# Side-chain swaps in a minibinder against a Brevibacillus hemerythrin-like protein

The target was the hemerythrin-like domain-containing protein from Brevibacillus.

Target sequence: MPFGCSMGMTPEENALCAALTQLKTEHGPLVEKMVELQRLATQFVAADAIRKEELLTELQTNANAFIAELEPHSAKEEDVLFTMMAKYVGREAGPIAVMEYEHEQAKRFLNRFLEDGFPDYLQSAVEVLLQHFQKEEQVLFPMAQKLLNEEEKQELLEKIAPQHPERL

Starting binder sequence: NPYLKMTDEEVIEEAKGMTDDEKIDLLVSLAREAQRTKAEDPDNKAKIKRLETLQYLAFAVKTDSQ

This is the structural model for those sequences.
């Protein structure tokens, strides 16, 4: 039975394909790490000098772990998803330009935190990225679901899948 | 497309009142109209530029109601 009349859309009609679901699912662990970074940064502001030193070490360790997980995720978005979307919405203005600018700003804030040790940069990066993930989940991924054809969705899935180094 | 006749300020105010579903539908519609214009009327650069600006405004503006 055909299901997908625009006037009677259900949650299943807005369901994301496997590729977009994978990218959305990857946000969960990243958000958990960001929430922990925010908690530690808040404690840092209130702490005395000895505790500030302990918290900064923990923040730096957790930030490096977060970046190591973030970078492969953002690369899949930039190299594959955003590149595909740009064929429909352009890359110089509009949604993809906004998304790429936010990736760049978050990377700059994270690097400044690692260089200077000021948790304000880390808090700014987290704020940018949480809003960025929310825009992806609420707007950009549903746009991609509607704009990409089935061949593009399959190509996205194949290109974001884990690869083994011994494959031919 | 009624958004092509609106000012930036009017589009911003309209976008503030949209649900996510309304925003998604608008953005998809604008993208498809921009693609059609580029294919069928590529010399209409003002319309193409305006459609790209409309996409930015609709995407970037936060909704007022949560």

Nothing was measured in the laboratory; all structures and effects on binding were computed predictions.

## I24Y+A31W+Q55M

The first candidate changed binder Ile24, which lay against target Val139, Pro142, Met143 and Lys146; Ala31, against target Leu147; and Gln55, which grazed target Val89 and Pro95. Predicted affinity was sharply down from the start. No reliable pose emerged, possibly because the aromatic rings overcrowded helix 2.

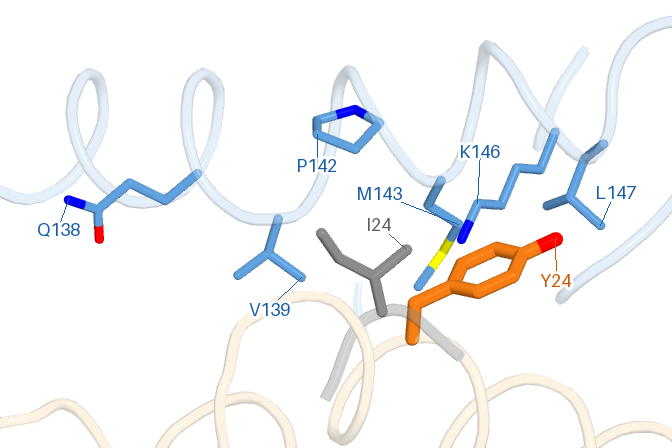
I24Y, with the old side chain gray, the new one orange, and target residues including Val139, Pro142, Met143 and Lys146 blue. In every panel, a dashed line is a polar contact in that particular model; the text goes by what most predictions agree on, which may be fewer bonds.

## L27W+A31E

Binder Leu27 rested on target Met143, and Ala31 on target Leu147. Swapping both produced far looser predicted binding than the start. The binder could not be placed with confidence; either bulk or charge may have disturbed this nonpolar patch.

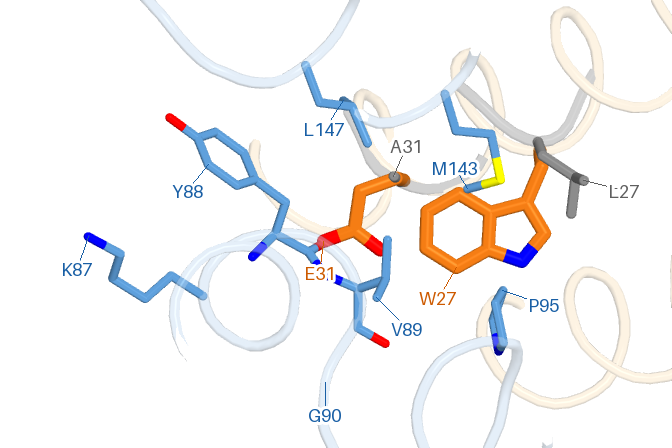
L27W+A31E laid onto the earlier pose, near target Tyr88, Met143 and Leu147.

## D21E+R32L+F59L

Binder Asp21 had no lasting contact, Arg32 hydrogen-bonded to the target's Lys146 backbone, and Phe59 covered target Pro95, Val98, Met99, Val139 and Leu140. The variant was predicted to be a far weaker binder than the start. Its pose was uncertain, plausibly through loss of the ring, the hydrogen bond or both.

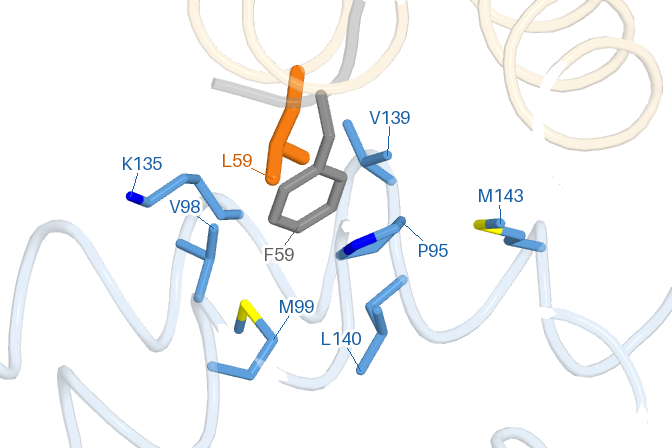
F59L among target Pro95, Val98, Met99, Val139 and Leu140.

## I24V+T53H

This candidate shortened binder Ile24, which met target Val139, Pro142, Met143 and Lys146, and replaced Thr53, which had no steady partner. Predicted affinity was up, and both swaps were carried forward in the best design so far.

Val24 kept the same partners, His53 found none, and binder Asp20 gained contact with target Gln138. The smaller branched side chain may have let helix 2 settle better, although neither swap was tested alone.

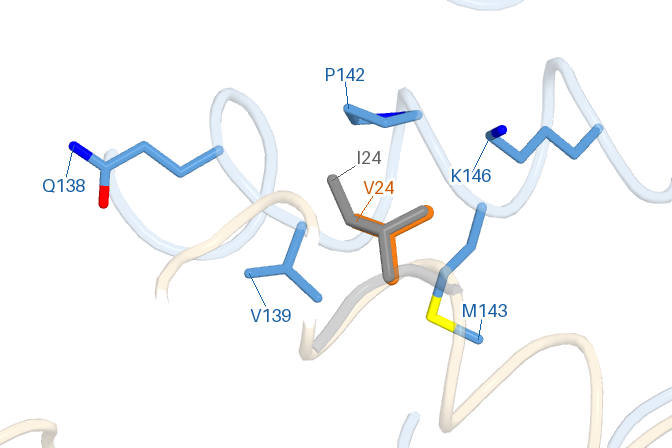
I24V beside target Gln138, Val139, Pro142, Met143 and Lys146.

## D20N+V28R+F59V

Binder Asp20 touched target Gln138; Val28 met target Met143, Lys146 and Leu147; and Phe59 covered its hydrophobic patch and target Lys135. Compared with the best design so far, the swaps produced far looser modelled binding. No dependable pose remained. Arginine near a target lysine and a shrunken side chain at 59 were both plausible causes.

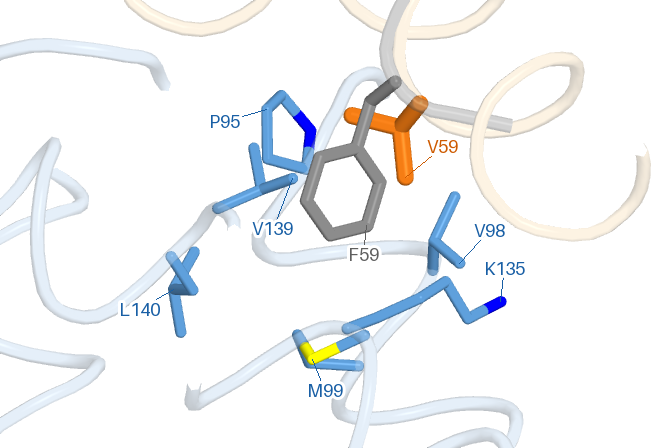
F59V laid onto the earlier pose, with target Pro95, Val98, Met99 and Leu140.

## V28A+Y56E

Binder Val28 sat against target Met143, Lys146 and Leu147, and Tyr56 against target Val98. The variant was a weaker predicted binder than the best design so far.

Ala28 only brushed Lys146 and Leu147. Glu56 retained Val98 and hydrogen-bonded to the target's Gly94 backbone, while binder Lys23 reached target Val139. These gains apparently did not repay the lost nonpolar packing.

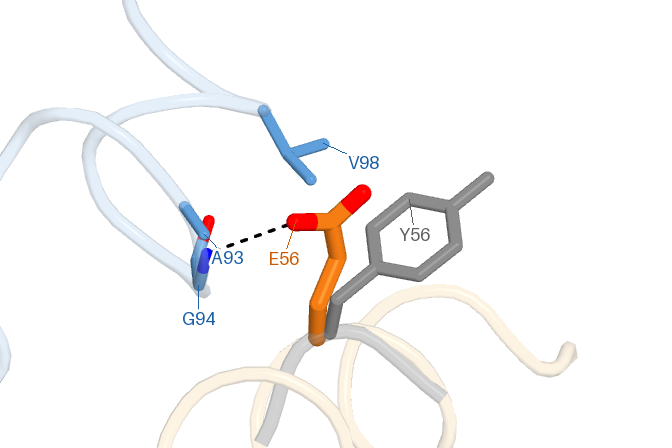
Y56E beside target Ala93, Gly94 and Val98.

## L27A+E52Q

Binder Leu27 contacted target Met143, while Glu52 skimmed the target loop around Gly90. Computed affinity fell far below that of the best design so far. Ala27 still met Met143, Gln52 stayed peripheral, and binder Tyr56 gained target Gly94. The contacts did not explain the fall, though alanine probably buried less surface.

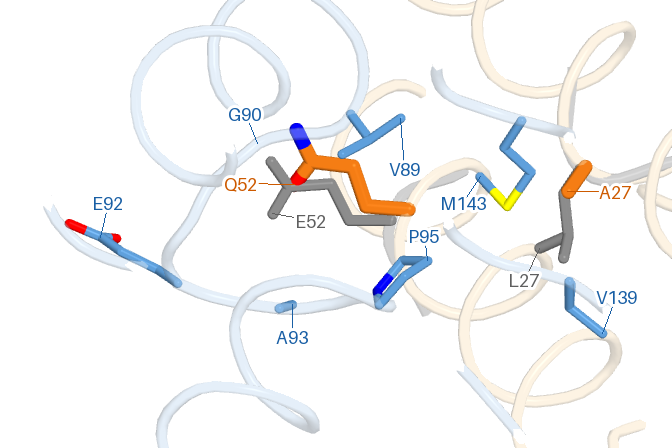
L27A+E52Q with target Val89, Gly90, Ala93 and Met143.

## V28A+A31Q+F59K

Binder Val28 and Ala31 shared target Leu147, and Phe59 spanned the patch around target Met99. Replacing them produced far looser predicted binding than the best design so far. The pose was unresolved. Burying lysine there would be costly, but the other swaps could also have contributed.

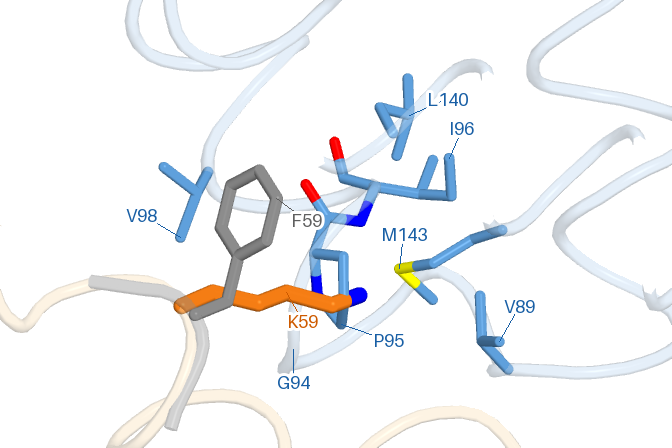
F59K laid onto the earlier pose, near target Pro95, Val98 and Leu140.

## L27A+Q55H+F59A

Binder Leu27 touched target Met143, Gln55 lay on target Val89 and Pro95, and Phe59 covered the adjoining patch. Set against the best design so far, the variant was a far weaker binder in the model. It had no trustworthy placement, consistent with removing large hydrophobic side chains from both interface helices.

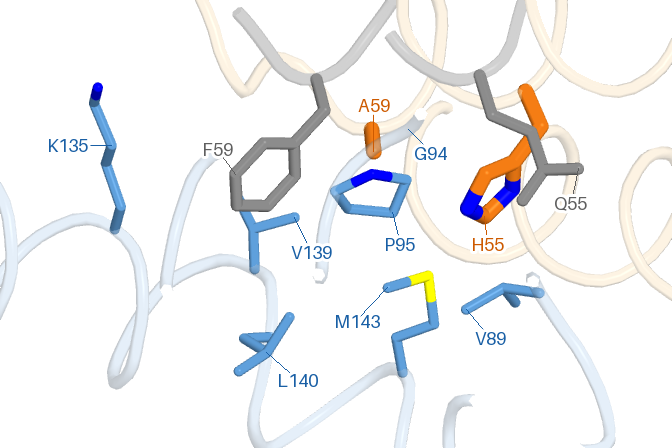
Q55H+F59A with target Val89, Pro95, Val139 and Leu140.

## L27A+Q66M

Here the swap of binder Leu27, on target Met143, accompanied one at the terminal Gln66, which lacked stable contacts. Predicted affinity was sharply down from the best design so far. Ala27 kept Met143, Met66 stayed free, and binder Tyr56 gained target Gly94. Since L27A had now fared badly with different peripheral swaps, leucine's bulk probably mattered.

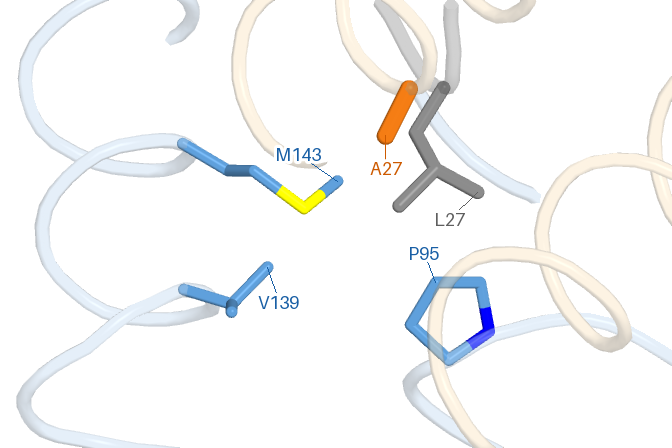
L27A near target Pro95, Val139 and Met143.

## A31V+K62H+Q66H

Binder Ala31 met target Leu147, Lys62 grazed target Gln131, and Gln66 was unengaged. The swaps produced roughly equivalent predicted binding to the best design so far and were not kept.

Val31 added target Tyr88 and Val89, binder Lys23 reached target Val139, and the histidines added nothing. Position 31 seemed to tolerate modest nonpolar growth.

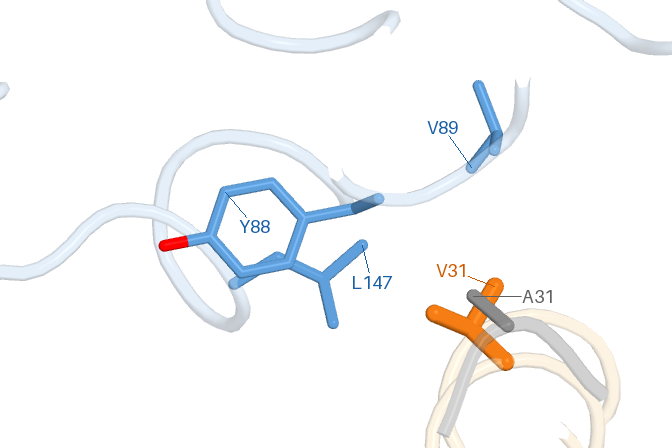
A31V beside target Tyr88, Val89 and Leu147.

## D20L+Q55L+A60T

Binder Asp20 rested on target Gln138 and Gln55 on target Val89 and Pro95, whereas Ala60 had no regular partner. The variant was a stronger predicted binder and, with all its swaps, became the best design so far.

Both leucines kept their predecessors' partners, and Thr60 brushed target Val98. Binder Lys23, Ala31 and Phe59 gained target Val139, Tyr88 and Met143, respectively. Leucine plausibly suited the nonpolar Val89 and Pro95 better than an amide did, but the credit could not be divided.

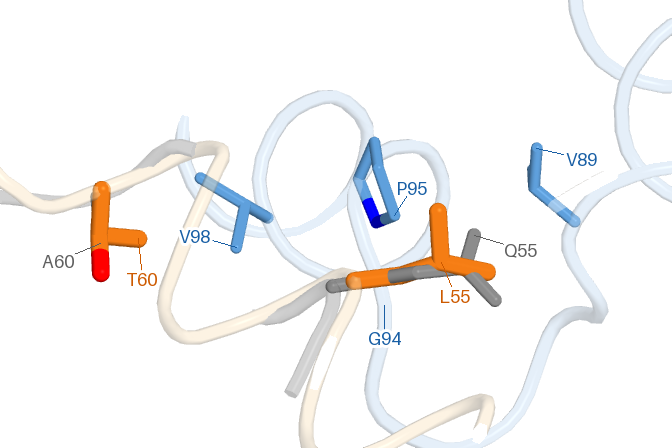
Q55L+A60T with target Val89, Gly94, Pro95 and Val98.

## Y56F+L57V

Binder Tyr56 lay on target Val98, and Leu57 made no consistent contact. Predicted affinity was about level with the best design so far, which was retained. Phe56 kept Val98 and Val57 remained unengaged, suggesting that the tyrosine hydroxyl was dispensable.

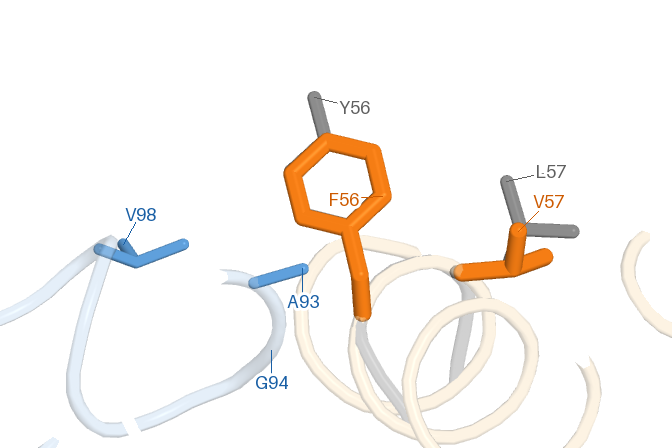
Y56F+L57V near target Ala93, Gly94 and Val98.

## V28I+L55Q

This candidate enlarged binder Val28, on target Lys146 and Leu147, and reverted Leu55, on target Val89 and Pro95. It produced looser modelled binding than the best design so far.

Ile28 kept its partners, Gln55 made only glancing contact, and binder Thr60 settled onto target Val98. Binder Ala31 lost target Tyr88 and Leu147, and Arg32 lost its hydrogen bond. Isoleucine may have propped helix 2 away, or glutamine may have loosened helix 3.

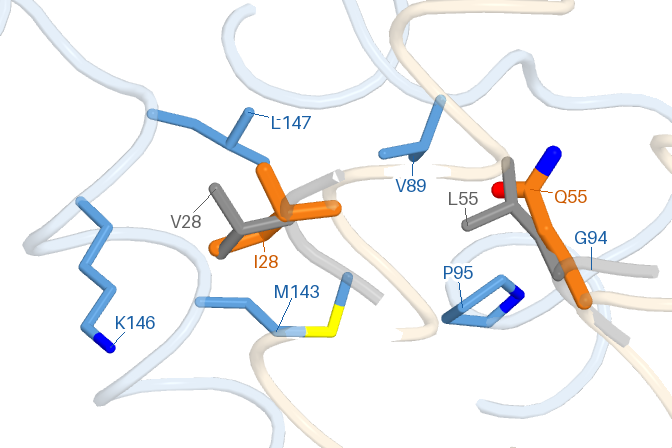
V28I+L55Q with target Val89, Pro95, Lys146 and Leu147.

## V24S+A31L

Binder Val24 nestled among target Val139, Pro142, Met143 and Lys146, and Ala31 against target Tyr88 and Leu147. The variant was predicted to bind far more weakly than the best design so far. No convincing pose emerged; serine may have been too small and polar, or leucine too large.

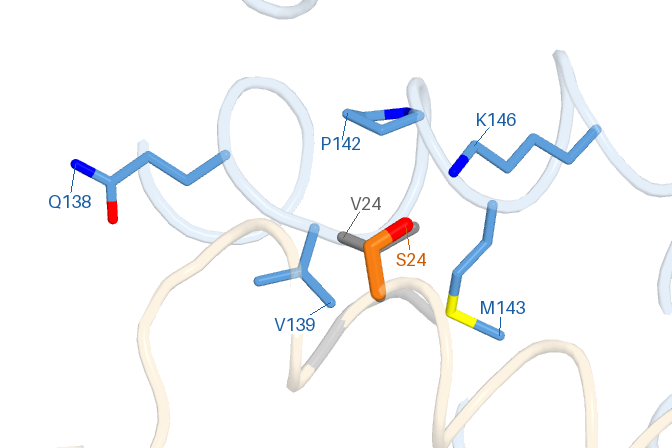
V24S laid onto the earlier pose, among target Val139, Pro142, Met143 and Lys146.

## E40T+E52I+Y56F

Binder Glu40 had no steady partner, Glu52 skimmed the target's Gly90 loop, and Tyr56 touched target Val98. Predicted affinity was down from the best design so far.

The pose shifted. Thr40 stayed free, Ile52 met target Pro95, and Phe56 spread onto target Pro95, Met99 and Val139. Binder His53 hydrogen-bonded to the target's Gly94 backbone and Val28 regained target Met143, but Lys23 and Val24 lost Val139, and Ala31 lost target Tyr88. New packing by helix 3 may have displaced helix 2.

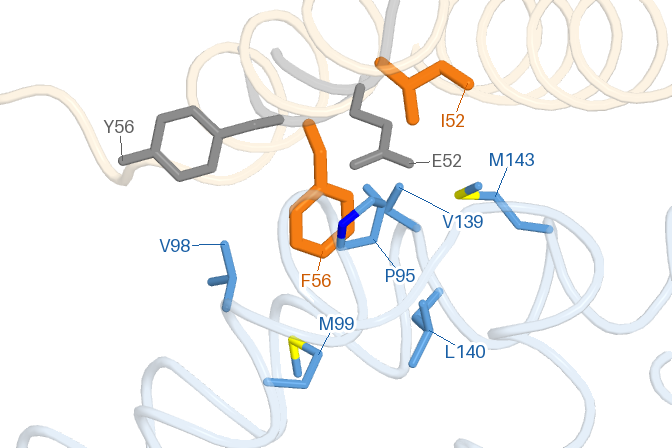
E52I+Y56F, with the old binder laid onto the new pose, near target Pro95, Val98, Met99 and Val139.

## D20L+I24V+T53H+Q55L+A60T

The best design overall carried these five swaps and was predicted to bind far better than the start, with a confidently modelled interface.

Final binder sequence: NPYLKMTDEEVIEEAKGMTLDEKVDLLVSLAREAQRTKAEDPDNKAKIKRLEHLLYLAFTVKTDSQ

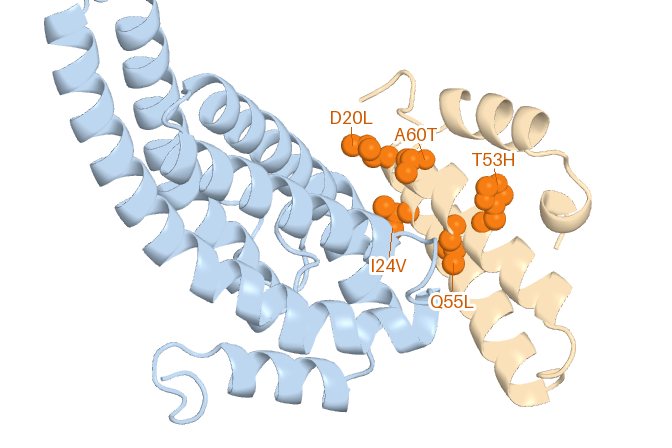
The final complex, with the target pale blue, the binder pale orange and the side chains changed from the start as orange spheres.

The predictions favored a closely fitted, largely nonpolar face, although every lesson came from combined swaps. On binder helix 2, this meant valine at 24 against target Val139 and Pro142, leucine at 27 on target Met143, valine at 28 on target Lys146 and Leu147, and alanine or valine at 31 near target Tyr88. Binder Asp25 formed a salt bridge with target Lys146 and Arg32 bonded to its backbone, while Leu20 and Gln35 met target Gln138 and Tyr88.

On helix 3, the predictions favored leucine at 55 over target Val89 and Pro95, an aromatic ring at 56 on target Val98, and phenylalanine at 59 across the patch around target Met99 and Leu140. They disfavored candidates that replaced Phe59, cut Leu27 or Val28 to alanine, put large side chains at 24 or 31, or brought charge into the nonpolar contacts.